# A minibinder against the YCII-related domain-containing protein, change by change

The target is the YCII-related domain-containing protein from the FCB group; the sequence used here may be one domain of it.

Target sequence: MPYRCMLRISFGEVGRSLTADEFATNGEKFKGLMQDWKKAGIRLIGTFGNSAHPGGYAHELLLEVNNYDDVGLIDRGLMREIKFESHQVDFGTAREWAEQGWDDA

Starting binder sequence: PSMEELRKIVKSVYRKARESSVKVASKDVQLSQDEFYDMGQVVIDLLLVPGSTVLTDKVKNTVKLITPKLLVTLAWDPKTGEARLEIRKR

Co-folded model of the target and the binder:
């Protein structure tokens, strides 16, 4: 059974302080991280954006991961390579009963 | 501290926090910025379970791991190099 992560990123004041070049570099590094995740077998289920979020978590990715090590891979890359103020990784399982209920309805 | 030493520290605080008469255990340790990142990684590697959330704040220099049973907080002061790992029963 695959696990799920909800990844939320706040760029906050750090993001607002980036120059155009720094912002572009940040984007390229994030693309590189996503390529690493994809190579590791992590799957992107969906994304969500809400610039009005009070905590600044305007960028959300729902990921399917295979094991606990995938969470460490995600966190390590975000921690070390990306300029942002904060991030949150929720780690758990799919709510299959709800998904099946939706499909059956 | 090396990764192995950081693992020993996290395990030690975890074992202390699990004692029946204890509600919270903590330890202070000197860390560079890279070692702070390393220690956060060790916390996740050793203590992550399904139903957990990892919260990282790079401005406040904190890593929190919230599990069903524990609240784990790692905080680092870049001015002094002092980090505190705290593991509290929920």
């Amino acid at each position: 059974m695959p696990y799920r992560c909800m990844l939320r990123i706040s760029f906050g004041e750090v993001g607002r302080s980036l120059t155009a070049d720094e912002f572009a570099t940040n984007g390229e590094k994030f693309k590189g991280l996503m390529q690493d995740w994809k190579k590791a077998g992590i799957r992107l289920i969906g994304t969500f954006g809400n610039s009005a979020h009070p905590g600044g978590y305007a960028h959300e990715l729902l990921l399917e991961v295979n094991n606990y090590d995938d969470v460490g891979l995600i966190d390590r890359g975000l921690m070390r390579e990306i300029k942002f103020e904060s991030h949150q990784v929720d780690f758990g399982t799919a709510r299959e009963w709800a998904e099946q209920g939706w499909d059956d309805a | 501290p090396s990764m192995e030493e950081l693992r020993k520290i996290v395990k030690s605080v975890y074992r202390k926090a699990r004692e029946s008469s204890v509600k919270v255990a903590s330890k202070d340790v000197q860390l560079s910025q890279d070692e702070f990142y390393d220690m956060g990684q060790v916390v996740i590697d050793l203590l992550l379970v399904p139903g957990s959330t990892v919260l990282t704040d790079k401005v406040k220099n904190t890593v929190k791991l919230i599990t069903p049973k524990l609240l784990v907080t790692l905080a680092w002061d870049p001015k002094t190099g002092e980090a505190r790992l705290e593991i509290r029963k929920r």

Structures and binding effects here are computed, not measured, so experiments could tell a different story.

## Y37V + D45Q + V49A

The first design makes three changes to the binder. Tyr37, on helix 2, rests against the target's Met79 and Arg80. Asp45, further along that helix, has no lasting contact, and Val49, in the loop that follows, only grazes the target's Phe91.

Together the changes are predicted to strengthen binding, and this design becomes the current lead. Val37 now also reaches the target's Arg76. Gln45 sits against Asp69 and Gly72, with a side-chain hydrogen bond to the backbone of Asp69, while Ala49 still only grazes Phe91. Elsewhere, binder Asp34 and Asp38 gain salt bridges to Arg80 and Arg76. One likely contribution is that neutral glutamine suits the neighborhood of the target's acidic Asp69 better than aspartate does, but the three effects can't be separated.

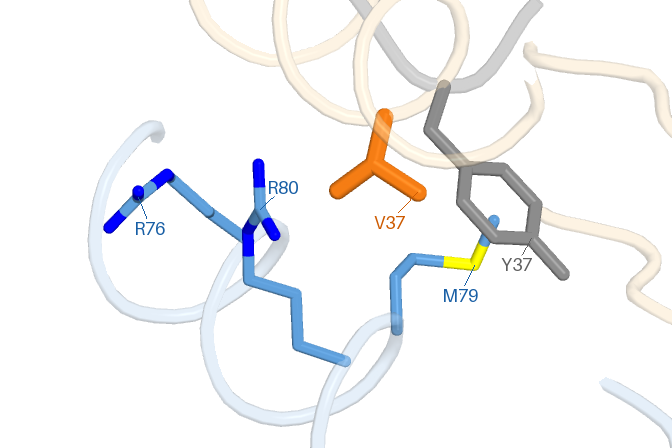
Close-up of Y37V, with the old side chain in gray, the new one in orange and the target's Arg76, Met79 and Arg80 in blue. The close-ups each come from a single predicted structure, whose polar contacts are dashed; some don't hold up in repeat predictions, and the text doesn't count them.

## Q41L + T53Y + K58L

Gln41, on helix 2, lies against the target's Gly72 and Arg76 and hydrogen-bonds to Arg76. Thr53, on strand 2, touches Gln88 and hydrogen-bonds to Asp90. Lys58, in the loop after that strand, covers Met79 and Phe84, while its side chain hydrogen-bonds to the backbone of Met79 and Ile82 and its own backbone pairs with Glu85.

The model gives this trio a large predicted loss, and the current lead stays. Leu41 and Leu58 keep their nonpolar contacts but lose the side-chain hydrogen bonds, and Tyr53 touches Gln88 and Asp90 without the former hydrogen bond. A probable factor is that leucine's side chain cannot hydrogen-bond at all, though no single change can be blamed.

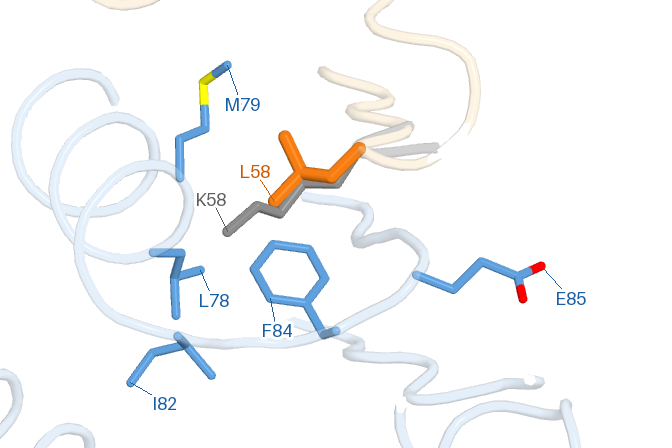
Close-up of K58L, with the target's Leu78, Met79, Ile82, Phe84 and Glu85.

## Q30P + T53S + K58P

Binder Gln30, on strand 1, has no steady partner on the target. Thr53 and Lys58 are as just described: one at Gln88 and Asp90, the other spanning Met79 to Glu85.

Predicted binding is reduced, so the lead is kept. Pro30 remains without a partner. Ser53 holds the hydrogen bond to Asp90 but no longer covers Gln88, and Pro58 touches only Phe84. Proline has no polar side chain to replace lysine's hydrogen bonds, which may contribute; the share of each change is unknown.

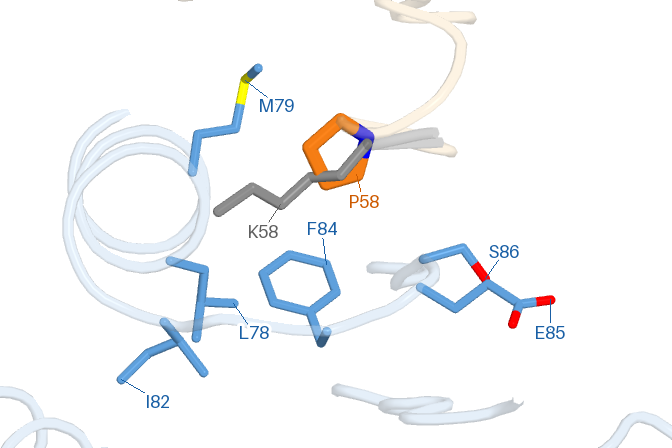
Close-up of K58P, with the target's Leu78, Met79, Ile82, Phe84, Glu85 and Ser86.

## L55Y

Leu55 sits on strand 2 of the binder, where its side chain lies against the target's Gln88. This design swaps it for tyrosine and leaves everything else alone.

Predicted binding is essentially unchanged, and the change is not carried forward. Tyr55 occupies the same place against Gln88. Presumably either side chain can cover glutamine's partly nonpolar surface.

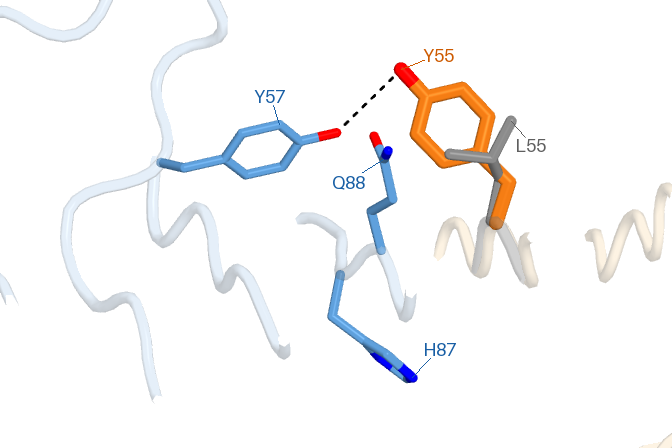
Close-up of L55Y, with the target's Tyr57, His87 and Gln88.

## D34M

Asp34, on helix 2 of the binder, meets the target's Arg80 in three ways: side-by-side contact, a salt bridge, and a hydrogen bond made by its own backbone. Here it becomes methionine.

The model sees almost no difference, and the lead stands. Met34 still rests against Arg80, but the salt bridge and the hydrogen bond are gone. Losing an opposite-charge pair might be expected to cost something; the contacts don't show what offsets it.

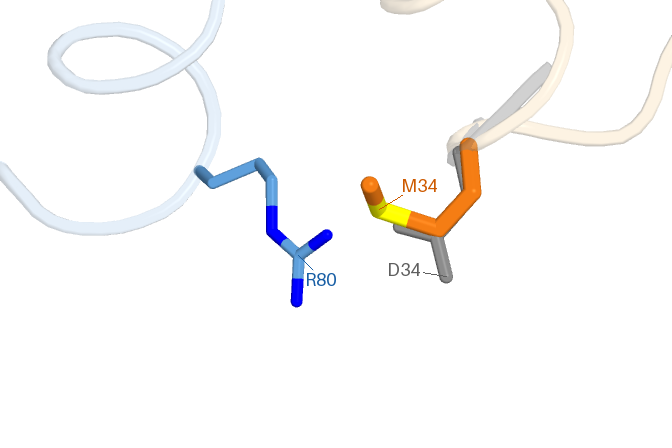
Close-up of D34M, with the target's Arg80.

## D34T

The same aspartate, with the same three links to the target's Arg80, is now replaced by threonine, which is polar but uncharged.

Again the predicted effect is close to nil, and the lead is retained. Thr34 makes only slight contact with Arg80. With two quite different replacements tolerated, the Asp34 salt bridge seems dispensable in the model.

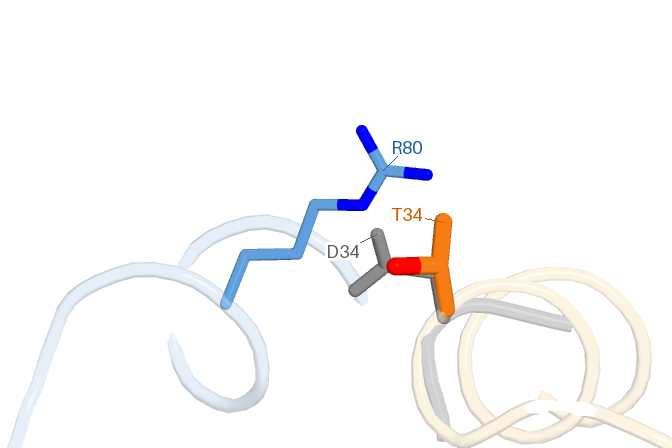
Close-up of D34T, with the target's Arg80.

## L48R + T53Y + K58F

Leu48, in the loop after helix 2, fits against a nonpolar patch of the target formed by Tyr68, Val71 and Phe91. Thr53 and Lys58 still make the contacts described earlier.

This design is much less likely to bind, by the model, and is set aside. The prediction settles on no reliable arrangement of the two chains, so there are no new contacts to interpret. Arginine's charge is probably a poor match for the patch that Leu48 covers, but the other two changes may matter as much.

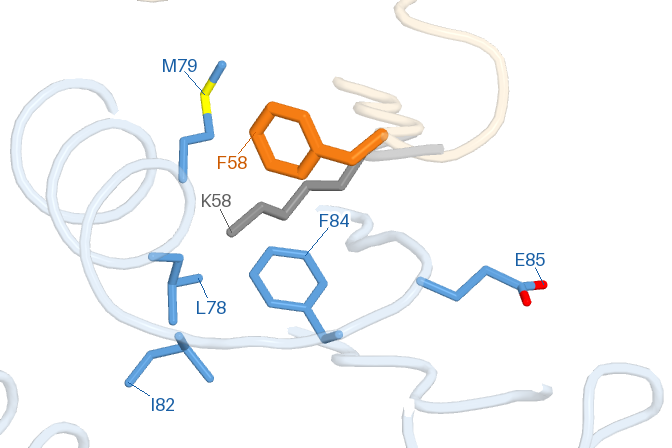
Close-up of K58F, with the target's Leu78, Met79, Ile82, Phe84 and Glu85.

## T56G

Thr56 sits on strand 2 of the binder. Its side chain hydrogen-bonds to the target's Asp75 and touches Met79 and His87, while its backbone pairs with that of His87. Glycine removes the side chain altogether.

The predicted effect is positive, and this design becomes the current lead. Gly56 keeps the backbone pairing with His87 and nothing more, and the salt bridge from binder Asp34 to Arg80 also disappears. The contacts alone don't explain a gain, since they only decrease. Perhaps a side chain is simply not needed here as long as the strands stay paired.

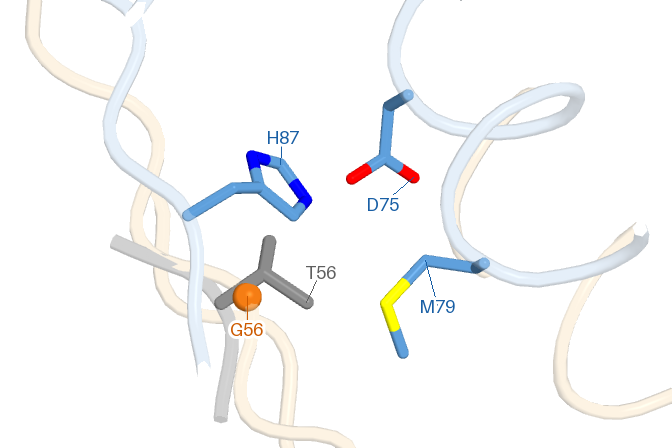
Close-up of T56G, with the target's Asp75, Met79 and His87.

## I44F + A49L + K58R

Ile44, on helix 2, nestles against the target's Val71, Gly72 and Asp75. Ala49 has only a slight touch on Phe91, and Lys58 keeps its full set of contacts from Met79 to Glu85.

The predicted loss is large, and the lead is unchanged. Phe44 keeps only Asp75. Leu49 adds nothing of note, and Arg58 retains the hydrogen bonds but gives up Phe84. Binder Gln45 also loses its contacts with Asp69. Phenylalanine may be too large for the site that isoleucine fills, although the other changes could share the cost.

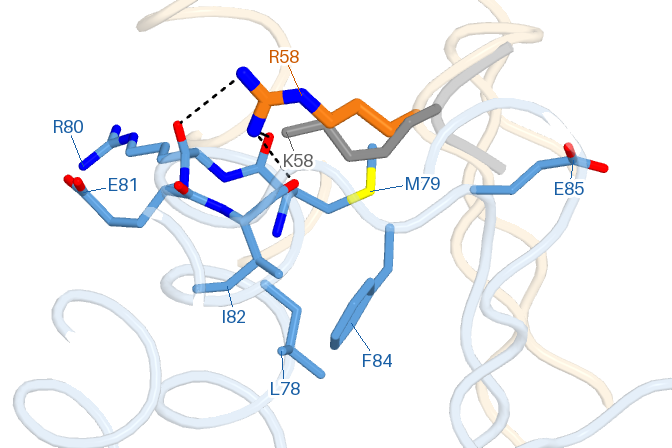
Close-up of K58R, with the target's Leu78, Met79, Arg80, Glu81, Ile82, Phe84 and Glu85.

## V37Y + Q41E + K58P

Val37 lies against the target's Arg76, Met79 and Arg80. Gln41 covers Gly72 and Arg76 with a hydrogen bond to the latter, and Lys58 is as before.

Taken together, these changes leave predicted binding about where it was, and the lead stays. Tyr37 keeps all three neighbors and adds a hydrogen bond to Lys83. Glu41 swaps the hydrogen bond to Arg76 for a salt bridge, as opposite charges would allow. Pro58 touches Met79, Lys83 and Glu85 but loses lysine's hydrogen bonds. Gains and losses may be offsetting one another.

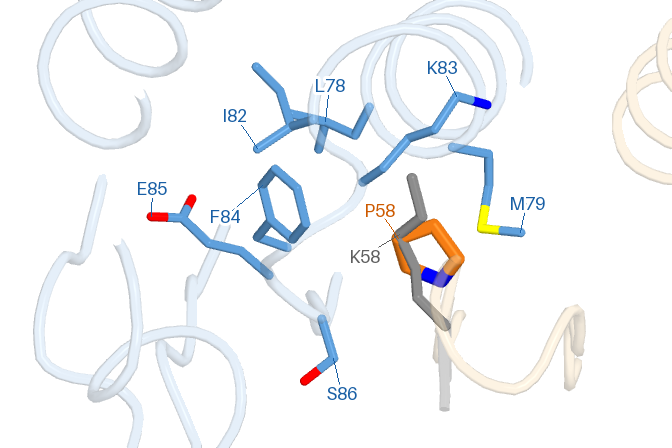
Close-up of K58P, with the target's Leu78, Met79, Ile82, Lys83, Phe84, Glu85 and Ser86.

## L55Y, with glycine at position 56

Leu55 still lies against the target's Gln88, now beside Gly56 rather than Thr56. The change to tyrosine is made once more.

The model is indifferent here too, and leucine is kept. Tyr55 covers Gln88 as leucine did, while binder Asp38 and Asp57 pick up contacts with Arg80 and Ser86. Those extras bring no predicted gain.

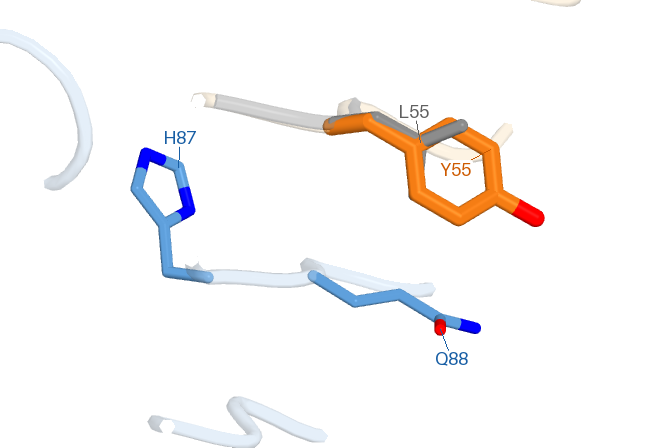
Close-up of L55Y, with the target's His87 and Gln88.

## P50W

Pro50, in the loop leading into strand 2, rests against two aromatic residues of the target, Tyr68 and Phe91. Tryptophan is aromatic as well, but far larger.

On its own, this change brings a large predicted loss, and proline stays. No dependable placement of the binder emerges, so the new contacts can't be read. The likeliest reason is size: the loop probably has no room for so bulky a side chain.

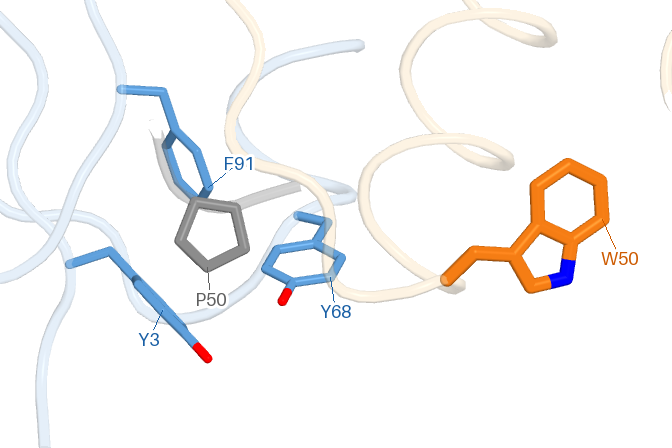
Close-up of P50W, the variant laid onto the earlier design's pose, with the target's Tyr3, Tyr68 and Phe91.

## K58P

Here the proline change at Lys58 stands alone. Lysine's side chain hydrogen-bonds to the backbone of the target's Met79 and Ile82 and covers Met79 and Phe84, and its backbone pairs with Glu85.

Predicted binding barely moves, and the lead is retained. Pro58 touches Met79 and Glu85, without the hydrogen bonds. Binder Asp34 regains its salt bridge to Arg80, and Val54 meets Asp75, which may partly compensate.

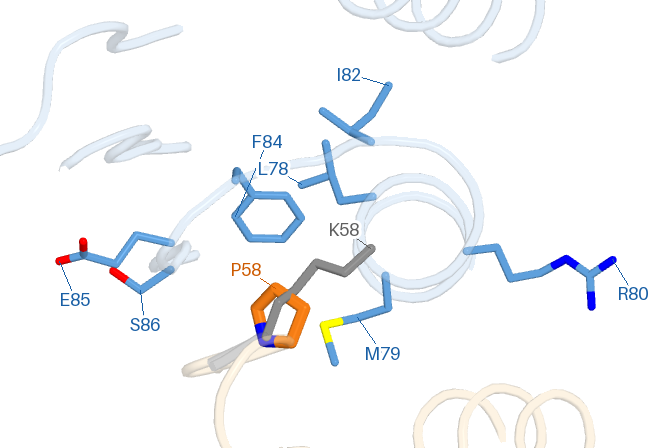
Close-up of K58P, with the target's Leu78, Met79, Arg80, Ile82, Phe84, Glu85 and Ser86.

## Q41W

Gln41 lies over the target's Gly72 and Arg76 and hydrogen-bonds to Arg76. Tryptophan replaces it, with no other change.

This design is predicted to weaken binding, so glutamine remains. Trp41 still covers Gly72 and Arg76, but the hydrogen bond to Arg76 is lost. A large, mostly nonpolar side chain is probably a poorer partner for the charged arginine than glutamine is.

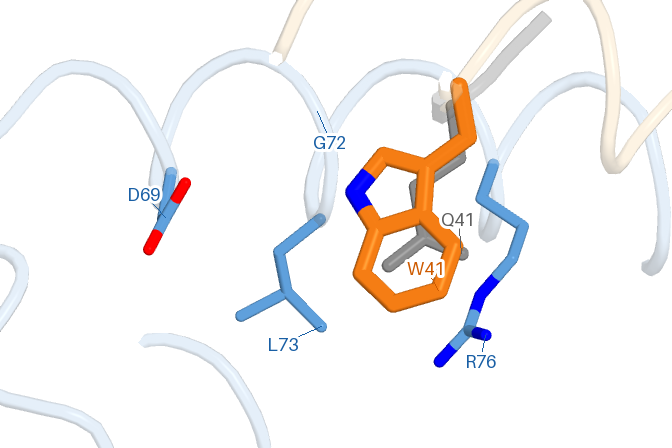
Close-up of Q41W, with the target's Asp69, Gly72, Leu73 and Arg76.

## V37Y + T53S + K58P

Three positions seen before change together: Val37 at the target's Arg76, Met79 and Arg80; Thr53 at Gln88 and Asp90; and Lys58 along the stretch from Met79 to Glu85.

The net predicted effect is negligible, and the lead holds. Tyr37 again gains a hydrogen bond to Lys83, Ser53 keeps the one to Asp90, and Pro58 touches Met79, Lys83 and Glu85. Gln45 loses its contacts with Asp69. Serine retains threonine's hydroxyl, which probably helps it stand in.

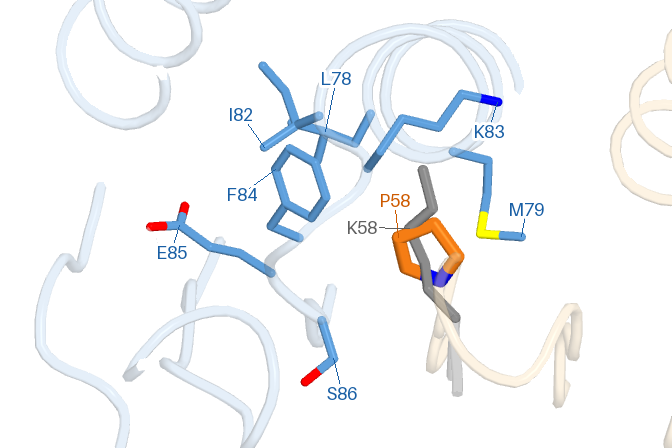
Close-up of K58P, with the target's Leu78, Met79, Ile82, Lys83, Phe84, Glu85 and Ser86.

## G40E

Gly40, on helix 2, comes only faintly into contact with the target's Asp75. Glutamate brings both length and a negative charge.

Predicted binding is much the same, and the change is not adopted. Glu40 reaches Met79 but places its charge near that of Asp75, and binder Phe36 lets go of Met79. The likely repulsion may cancel whatever the new contact offers.

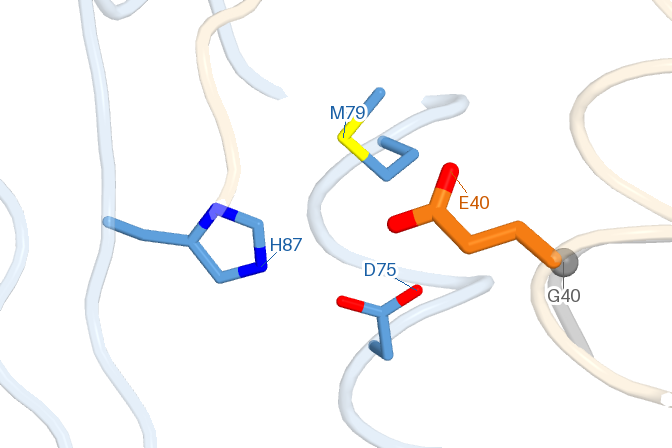
Close-up of G40E, with the target's Asp75, Met79 and His87.

## V37Q + D38Y + A49F

Val37 covers the target's Arg76, Met79 and Arg80, its neighbor Asp38 forms a salt bridge with Arg76, and Ala49 has its usual slight touch on Phe91.

The predicted effect is negative, and the lead stays. Gln37 hydrogen-bonds to the backbone of Met79 but loses Arg76. Tyr38 lies against Arg76 without a salt bridge, and Phe49 gains nothing notable. Losing the negative charge opposite Arg76 plausibly hurts, though the trio can't be untangled.

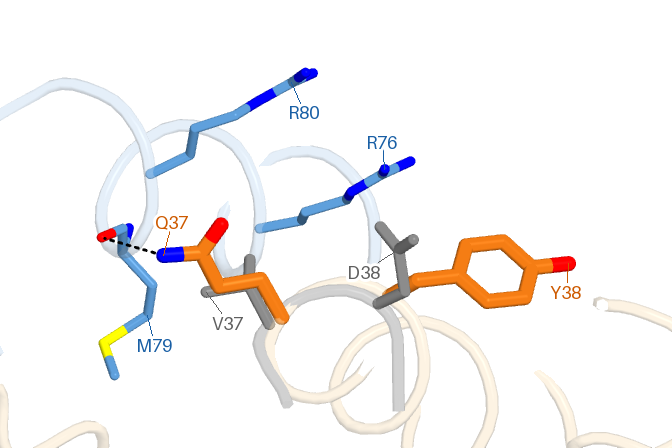
Close-up of V37Q and D38Y, with the target's Arg76, Met79 and Arg80.

## F36Y + Q45N + P50G

Phe36, on helix 2, rests against the target's Met79. Gln45 touches Asp69 and hydrogen-bonds to its backbone, and Pro50 lies against Tyr68 and Phe91.

The model rates this design about level with the lead, which is therefore kept. Tyr36 still covers Met79, Asn45 still touches Asp69 but without the hydrogen bond, and Gly50 only skims the two aromatics. These are modest changes in size or polarity, which may be why they are tolerated together.

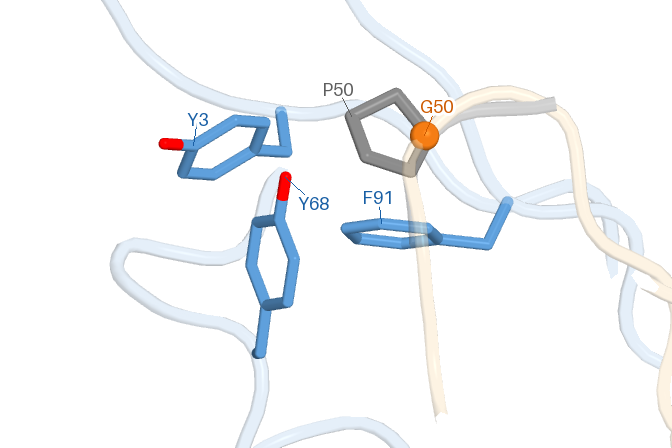
Close-up of P50G, with the target's Tyr3, Tyr68 and Phe91.

## The final design

The best design overall is the one set by T56G, carrying Y37V, D45Q, V49A and T56G. Its predicted gain over the starting binder is large, and its modelled interface is confident.

Final binder sequence: PSMEELRKIVKSVYRKARESSVKVASKDVQLSQDEFVDMGQVVIQLLLAPGSTVLGDKVKNTVKLITPKLLVTLAWDPKTGEARLEIRKR

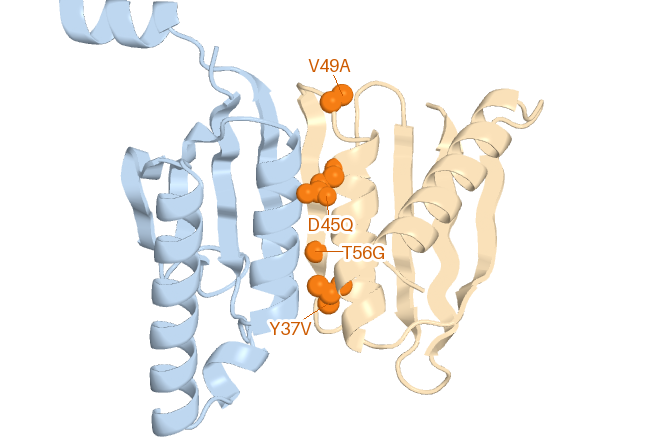
The whole final complex, with the target in pale blue, the binder in pale orange and the side chains that differ from the start as orange spheres.

## What this target wants from a binder

The predictions favor a binder that lays a helix along the target's Asp69 to Arg80 and pairs a strand with His87 to Phe91.

On the helix, position 37 suits valine, and tyrosine also passes in combination. Position 41 wants a polar side chain for Arg76: glutamine serves, glutamate is tolerated in combination, and tryptophan alone is unfavorable. Aspartate at 38 offers Arg76 an opposite charge, and isoleucine at 44 fits beside Val71 and Gly72, though their replacements were tried only within losing combinations. Glutamine at 45 suits Asp69, with asparagine tolerated in company. The salt bridge from position 34 looks optional.

In the loop, leucine at 48 matches the nonpolar patch of Tyr68, Val71 and Phe91; arginine there appears only in a failing combination. Position 50 should stay small, since tryptophan alone is strongly disfavored. Larger side chains at 49 appear only in losing trios.

On the strand, threonine or serine at 53 can reach Asp90, whereas tyrosine occurs only in designs with large predicted losses. Leucine and tyrosine are interchangeable at 55, and glycine is favored at 56. Lysine at 58 makes many contacts, yet proline alone costs almost nothing, so those contacts are not a strict requirement. Leucine, phenylalanine and arginine at 58 all sit in strongly losing combinations, which makes them doubtful rather than excluded.

The broader lesson is that counting contacts is not enough: in the model, T56G gains while losing contacts, and several designs lose salt bridges or hydrogen bonds at no clear cost. The safest course the predictions suggest is to keep the strand pairing, match charge and polarity around Asp69 and Arg76, and avoid bulk in the loop.